The target is a PARP-type domain-containing protein from Sphingobium, possibly one domain of it: MTEFYSEKVVTIRKPRRCDGCGTMMNKGDQALSYSGRFDGDFGSFSLHTDCREAELAWNKMSGNYSWEFLGLGELEADDWPWLLESYPTVAARMNITAERIAEHQAEQKRMQEWHMEQARKRDAERLDRLAARAKEHQP

The starting minibinder is: SSASRWKRWKINFFAGLWQEGRGNPAIVREAYRRVAEKLRRSSSPRRRAFYARALEAIQERYPDILSPRVAREILREVRR

The predicted pose of the binder on its target:
């Protein structure tokens, strides 16, 4: 059984979706194409060249071994600021904007503030109970 | 696109694993362990389902190395 993996830049002949960002690549666009075979499963994939660059950079900074690879479709909101700063054209195609990032960060801040307020309330209630018990047991 | 992302991951994963280890049992067990660790750390239901499917695929590919007993032992160790 042979497994292999090859990569090359090709010119798109028929419109197809980028396997990175999910948006259309049109006839004449350059794409990074690669293929592989694993035990009867053959796959061929094409990405915008900058999507492939972004994907590889993301996995490298994440500390992934080459076989732990994650595609751009697995990005989560915490990675959006990095993508927008480092690969703005890719971020634009994925509709990752400063506005969406700010909305997400505001929601995270509201949730954090709510959790801290709940913890403060529980601590205050605990202190009230301890104070009440101390009064009851004071000689 | 979910099916497409899975196929892309699977081909990439197994090609890379073969290139690194050529079927070496210790490397296969380590790969299984690392995916199990990623599953344990993940809170997203989508991400957890992805890694659970990946563990099944590794065991299916290397059933002699990852017998049910070996797989259970690795999963027990990761949960500690």

All structures and binding outcomes here are predictions from modeled interfaces, not measurements.

## Step 1: position 9

Q: What does Trp9 to Val do in the binder's first helix?

A: It is predicted to impair binding. Valine rests against target Phe69, which tryptophan only grazed, but binder Lys38 loses its salt bridge to target Glu68, and binder Arg61 leaves target Phe38. These losses may outweigh the new packing.

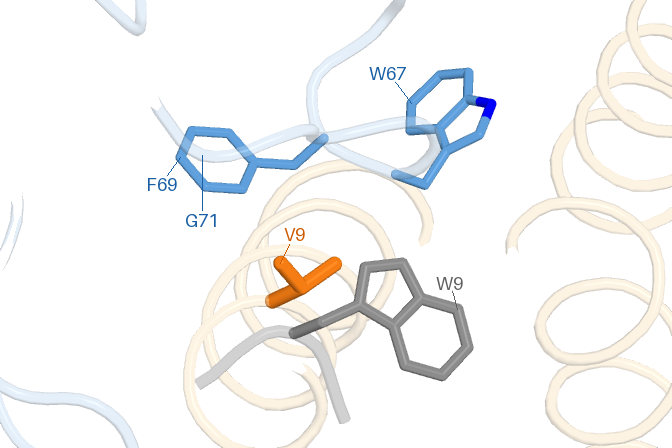
Trp9 to Val near target Trp67 and Phe69, with the old side chain gray, the new orange and target residues blue. Dashes in these pictures mark polar contacts in a single prediction; the text counts only contacts that most of the models share.

## Step 2: positions 17 and 61

Q: What about Leu17 to Val in helix 1 with Arg61 to Gly in helix 3?

A: The pair is computed to be unfavorable, with no reliable bound arrangement. Leu17 only brushed target Trp67, whereas Arg61 paired with target Glu3 and lay against Phe38. Glycine can do neither and may loosen the helix.

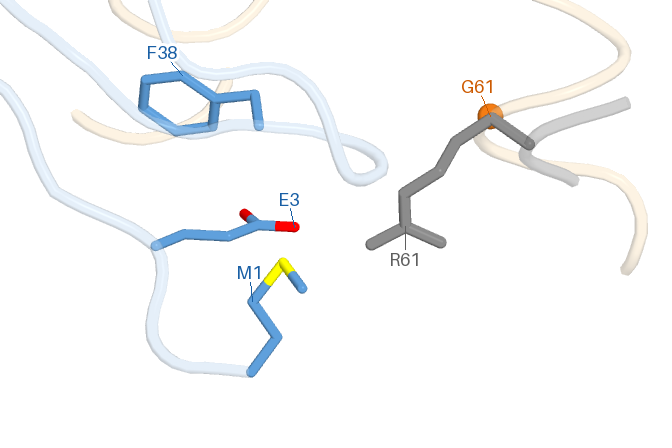
Arg61 to Gly near target Glu3 and Phe38.

## Step 3: positions 7, 18 and 34

Q: How do Lys7 to Tyr and Trp18 to Tyr in helix 1 fare with Arg34 to Met in helix 2?

A: They bring a large predicted loss and uncertain placement. Lys7 hydrogen-bonded to the target's Phe42 backbone, and Trp18 skimmed Glu3. Arg34 lay along target Tyr65, Trp67 and Glu68, so methionine's inability to pair with Glu68 may contribute.

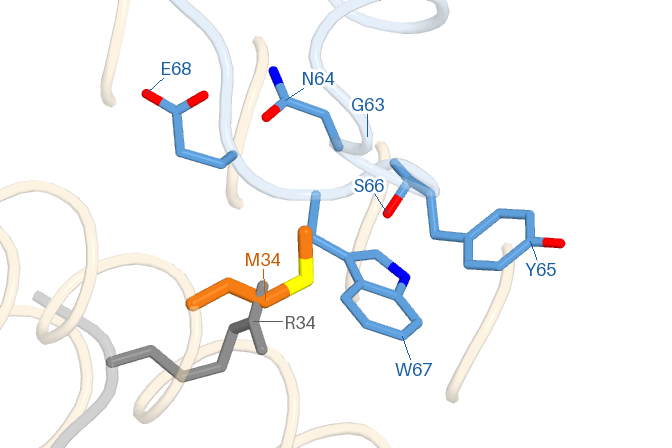
Arg34 to Met near target Tyr65, Trp67 and Glu68.

## Step 4: position 11

Q: Does Ile11 to Met in helix 1 matter?

A: Predicted binding is about level, and isoleucine stays. Methionine keeps contact with target Gly36 and Phe45, trading Phe42 for Tyr34 and Gly43. These strands seem to accept either hydrophobic shape.

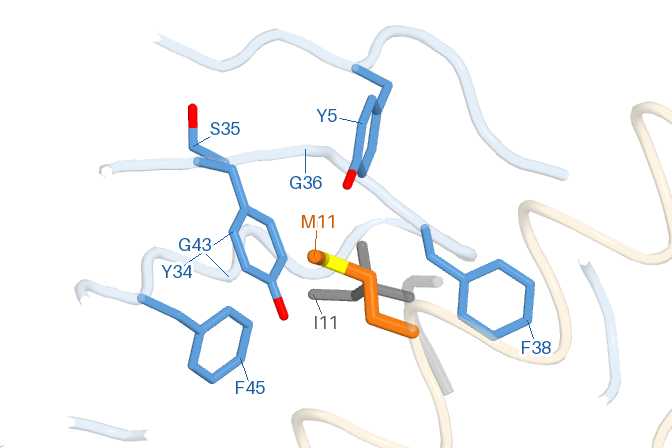
Ile11 to Met near target Tyr34, Gly36, Gly43 and Phe45.

## Step 5: positions 8, 31 and 61

Q: What follows from Arg8 to Lys, Ala31 to Ile and Arg61 to Phe, one in each of helices 1 to 3?

A: The set is expected to hurt, and the binder cannot be placed reliably. Arg8 hydrogen-bonded to target Tyr34 and paired with Glu55, while Ala31 sat against target Trp67. Isoleucine might crowd that ring, and Phe61 cannot pair with target Glu3.

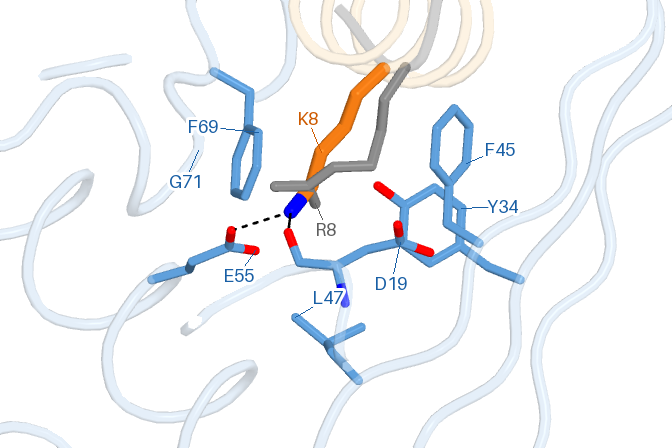
Arg8 to Lys near target Tyr34, Phe45 and Glu55.

## Step 6: positions 10 and 31

Q: And Lys10 to Glu in helix 1 with Ala31 to Val in helix 2?

A: This variant is far inferior by the score, with no dependable complex. Lys10 formed a salt bridge with target Asp41, which glutamate would repel. Valine also adds bulk beside target Trp67, so either could be responsible.

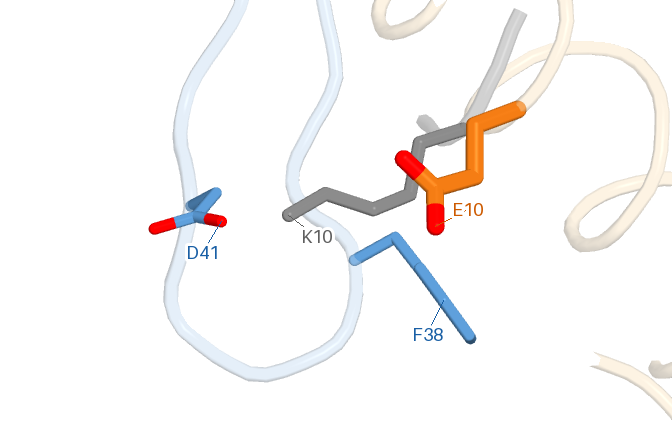
Lys10 to Glu near target Phe38 and Asp41.

## Step 7: position 8

Q: What does Arg8 to Asn do alone?

A: It is a predicted loss and leaves the binding geometry uncertain. Arginine stretched across target Tyr34, Phe45 and Phe69 and paired with Glu55. Short, neutral asparagine probably lacks both the reach and the charge.

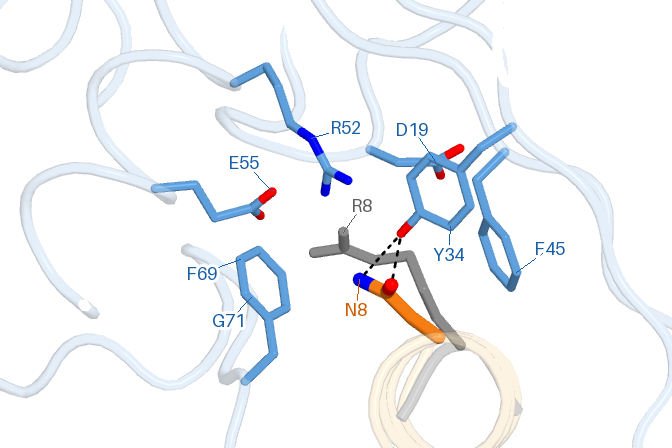
Arg8 to Asn near target Tyr34, Phe45, Glu55 and Phe69.

## Step 8: position 38

Q: How does Lys38 to Arg in helix 2 compare?

A: It is computed to be roughly neutral, so lysine remains. Arginine preserves the salt bridge to target Glu68 and hydrogen-bonds to Asn64, but packs less against Glu68. Either positive side chain appears adequate.

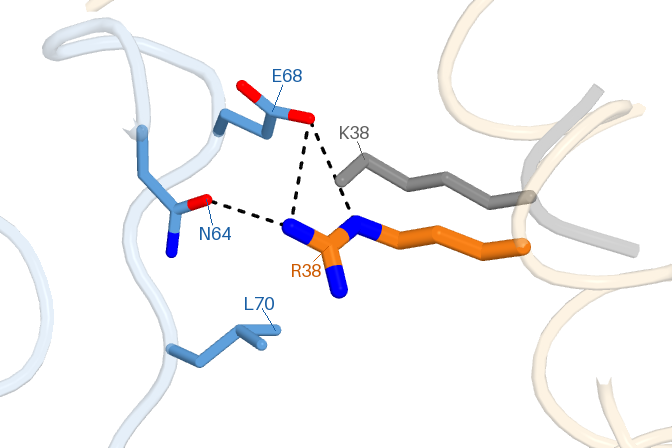
Lys38 to Arg near target Asn64 and Glu68.

## Step 9: positions 5 and 8

Q: What happens with Arg5 to Val and Arg8 to Lys in helix 1?

A: Together they are predicted to impair binding. Valine gives up the salt bridge to target Glu74. Lysine retains target Glu55 and bonds to the Asp19 backbone, but loses the Tyr34 hydrogen bond and Phe69 contact. Either change could explain the decline.

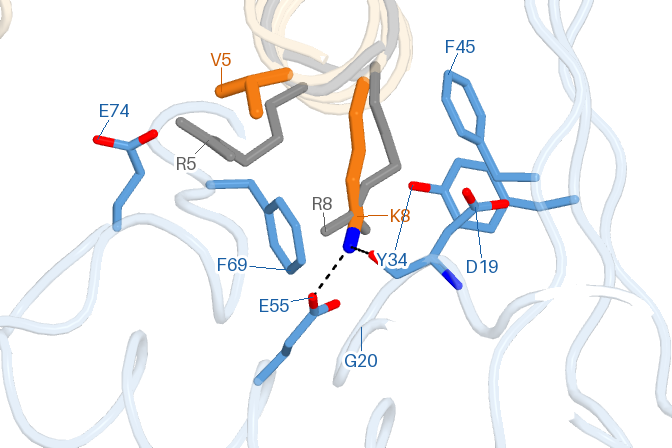
Arg8 to Lys and Arg5 to Val near target Tyr34, Glu55 and Glu74.

## Step 10: positions 11, 31 and 51

Q: What of Ile11 to Val, Ala31 to Ile and Tyr51 to Phe, in helices 1, 2 and 3?

A: The combination is computed to be strongly unfavorable, without a trustworthy placement. Valine may underfill Ile11's site on target Gly36, Phe42 and Phe45, while isoleucine may crowd Trp67. Tyr51 had only marginal contact with target Leu70.

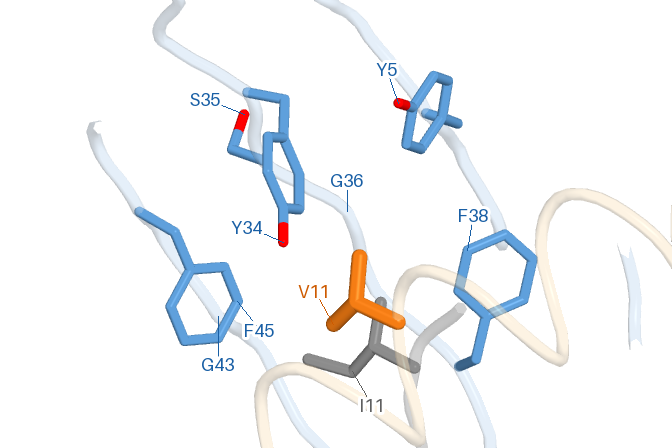
Ile11 to Val near target Gly36 and Phe45.

## Step 11: positions 7 and 39

Q: How does Lys7 to Pro in helix 1 fare with Leu39 to Ala in helix 2?

A: The pair is expected to hurt, and the complex is poorly defined. Proline cannot replace lysine's hydrogen bond to the target's Phe42 backbone and may distort the helix. Leu39 had no lasting target contact, though it might support the fold.

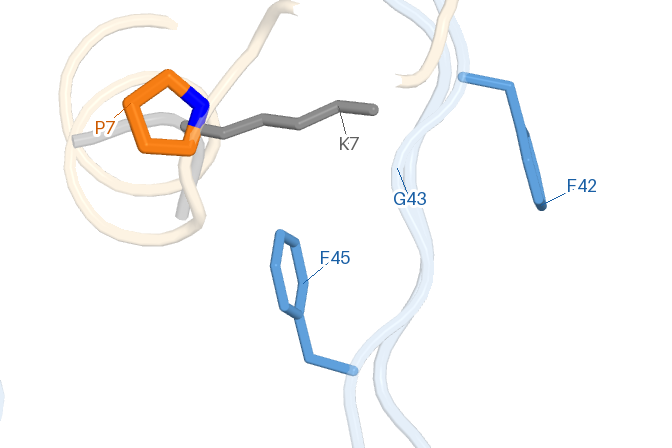
Lys7 to Pro near target Phe42 and Phe45.

## Step 12: positions 9 and 12

Q: What do Trp9 to Tyr and Asn12 to Glu do in helix 1?

A: They are predicted to improve binding and enter the working design. Tyrosine settles against target Leu70, where tryptophan only grazed Phe69. Glutamate keeps asparagine's contact with target Phe69, hydrogen-bonds to Tyr34 and pairs with Arg52. That may also offset repulsion between target Arg52 and binder Arg8, though neither change is tested alone.

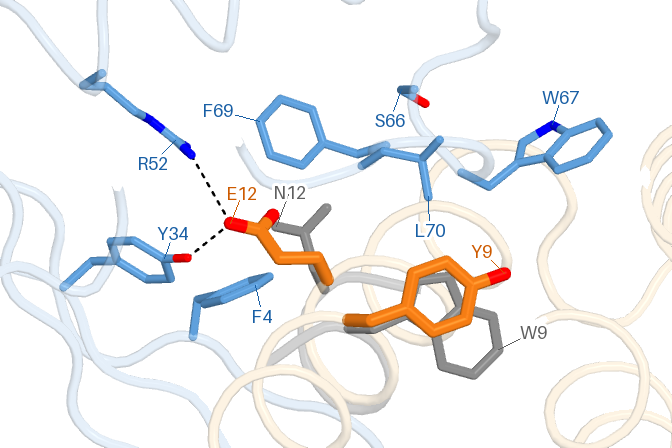
Asn12 to Glu and Trp9 to Tyr near target Tyr34, Arg52, Phe69 and Leu70.

## Step 13: positions 14, 44 and 50

Q: What about Phe14 to Leu in helix 1, Ser44 to Arg in a loop and Phe50 to Leu in helix 3?

A: The result is a predicted gain, and all three carry forward. Leu14 still contacts target Phe38, while Leu50 largely gives up packing on Leu70 and Glu74. Arg44 forms a salt bridge with target Glu76, which serine scarcely reached. This may help, as may binder Tyr9's new hydrogen bond to the target's Gly71 backbone.

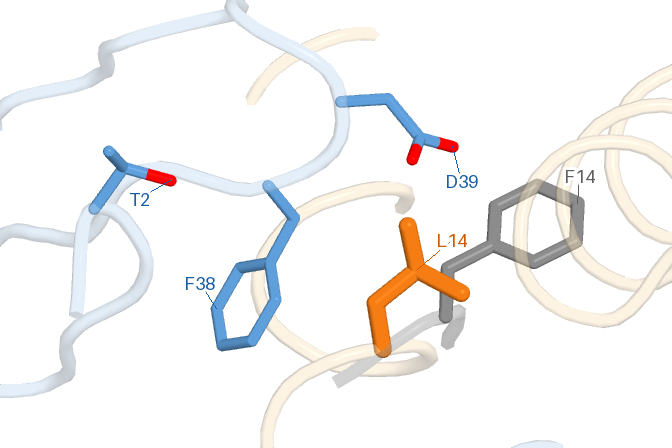
Phe14 to Leu near target Phe38 and Asp39.

## Step 14: positions 10 and 57

Q: How do Lys10 to Glu in helix 1 and Ala57 to Ser in helix 3 compare?

A: They are far inferior by the score. The salt bridge to target Asp41 becomes a meeting of negative charges, and position 57 loses its faint contact with target Asp39. Both variants containing Glu10 fare much worse, suggesting repulsion, although neither isolates it.

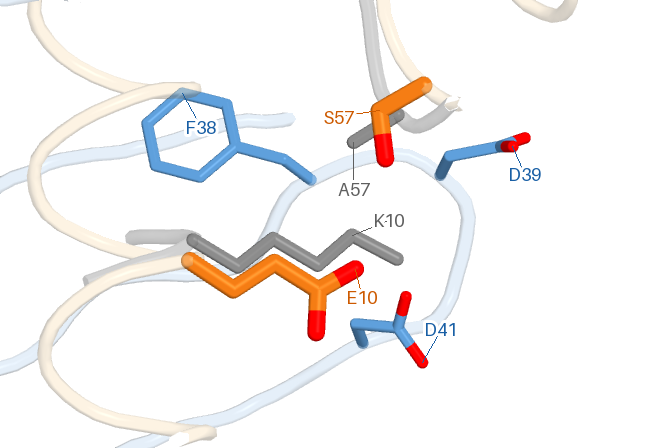
Lys10 to Glu and Ala57 to Ser near target Asp39 and Asp41.

## Step 15: positions 46 and 60

Q: What follows from Arg46 to Phe and Glu60 to Arg in helix 3?

A: The pair is expected to help and joins the working design. Phe46 rests against target Glu74 in place of a salt bridge. Arg60 turns a like-charge encounter with target Asp39 into a salt bridge, and binder Lys10 now pairs with Asp39 too. Better charge matching plausibly contributes.

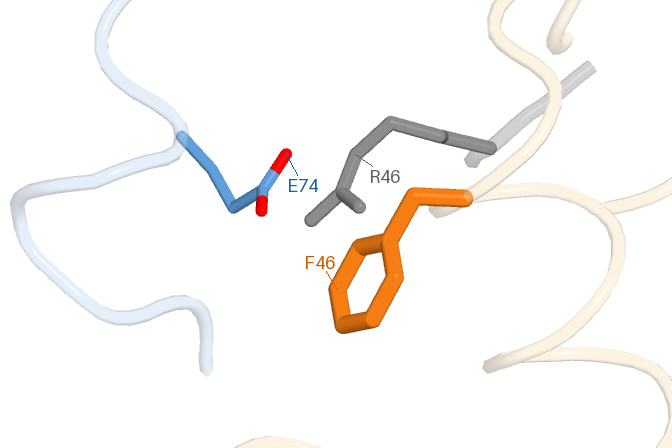
Arg46 to Phe near target Glu74.

## Step 16: position 80

Q: Does Arg80 to Gln, at the binder's tail, matter?

A: Predicted binding is essentially unchanged, so arginine stays. Neither side chain makes sustained contact with the target.

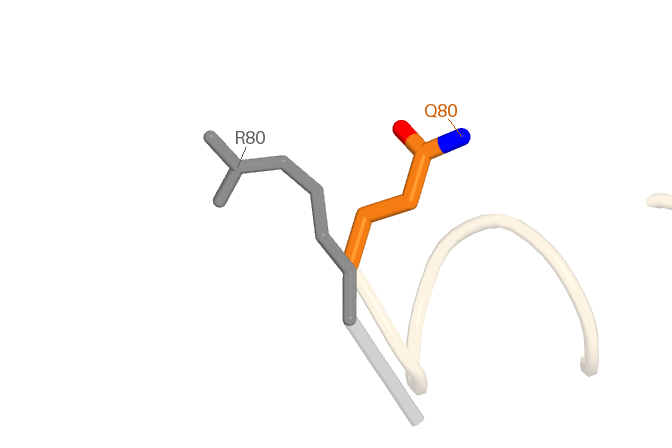
Arg80 to Gln, with no target residue close enough to draw.

## Step 17: position 47

Q: What does Arg47 to Leu do in helix 3?

A: It is computed to be favorable and is kept. Leucine retains contact with target Leu70 but drops the salt bridges to Glu74 and Glu76, while binder Gln19 gains contact with target Tyr5. The contacts do not clearly explain the gain. Perhaps leucine suits Leu70 better, with binder Arg5 and Arg44 already serving those acids.

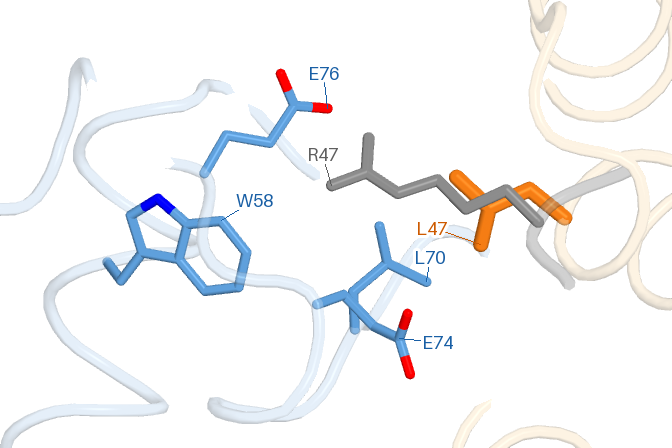
Arg47 to Leu near target Leu70, Glu74 and Glu76.

## Step 18: positions 5, 13 and 51

Q: And Arg5 to Tyr and Phe13 to Gln in helix 1, with Tyr51 to Glu in helix 3?

A: They produce a large predicted loss and no reliable placement. The changes remove the charge that paired position 5 with target Glu74 and the ring lying against Trp67, Glu68 and Phe69. They also put an acid near target Leu70, which Tyr51 brushed. Any could contribute.

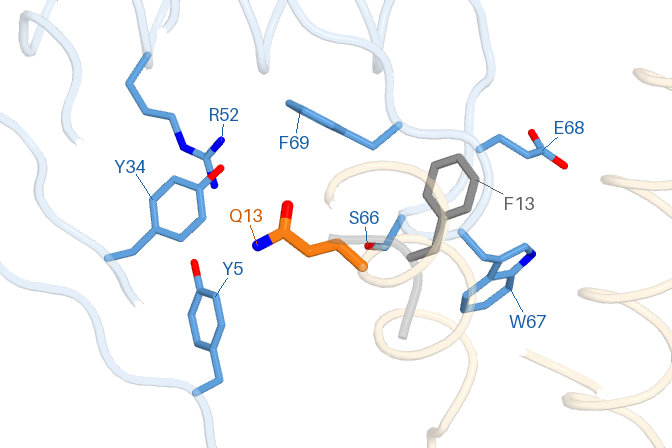
Phe13 to Gln, laid onto the earlier design's pose, near target Trp67, Glu68 and Phe69.

## The resulting design

The best design combines steps 12, 13, 15 and 17. It is predicted to bind far better than the start, with a confidently modeled interface: SSASRWKRYKIEFLAGLWQEGRGNPAIVREAYRRVAEKLRRSSRPFLRALYARALEAIQRRYPDILSPRVAREILREVRR

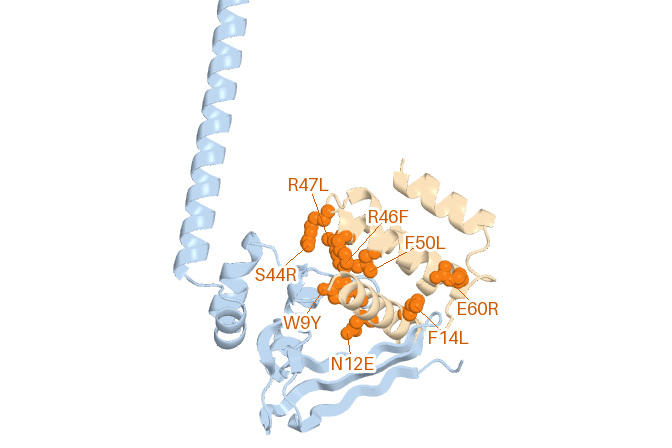
The final complex, target pale blue and binder pale orange, with side chains that differ from the start as orange spheres.

## What this target wants

The predictions favor an interface built on binder helix 1. Long, positive Arg8 spans target Tyr34, Phe45 and Glu55, with acidic Glu12 facing Arg52. Isoleucine or methionine at 11 covers the target's strands. Aromatic Tyr9 and Phe13 meet the target loop from Trp67 to Gly71, while Leu14 and Trp18 meet Phe38. From helix 3, hydrophobic Leu47 meets target Leu70.

Around this core, the models favor positive binder residues opposite target acids: Lys10 and Arg60 at Asp39, Lys10 also at Asp41, Arg34 and lysine or arginine at 38 near Glu68, Arg5 and Arg44 at Glu74, and Arg61 at Glu3. Yet salt bridges from positions 46 and 47 appear dispensable.

The predictions disfavor asparagine at binder position 8 and valine at 9. Less certainly, since these changes came with others, they argue against an acid at 10, proline at 7, larger residues at 31, and losing the charge at 5, 34 or 61 or the ring at 13.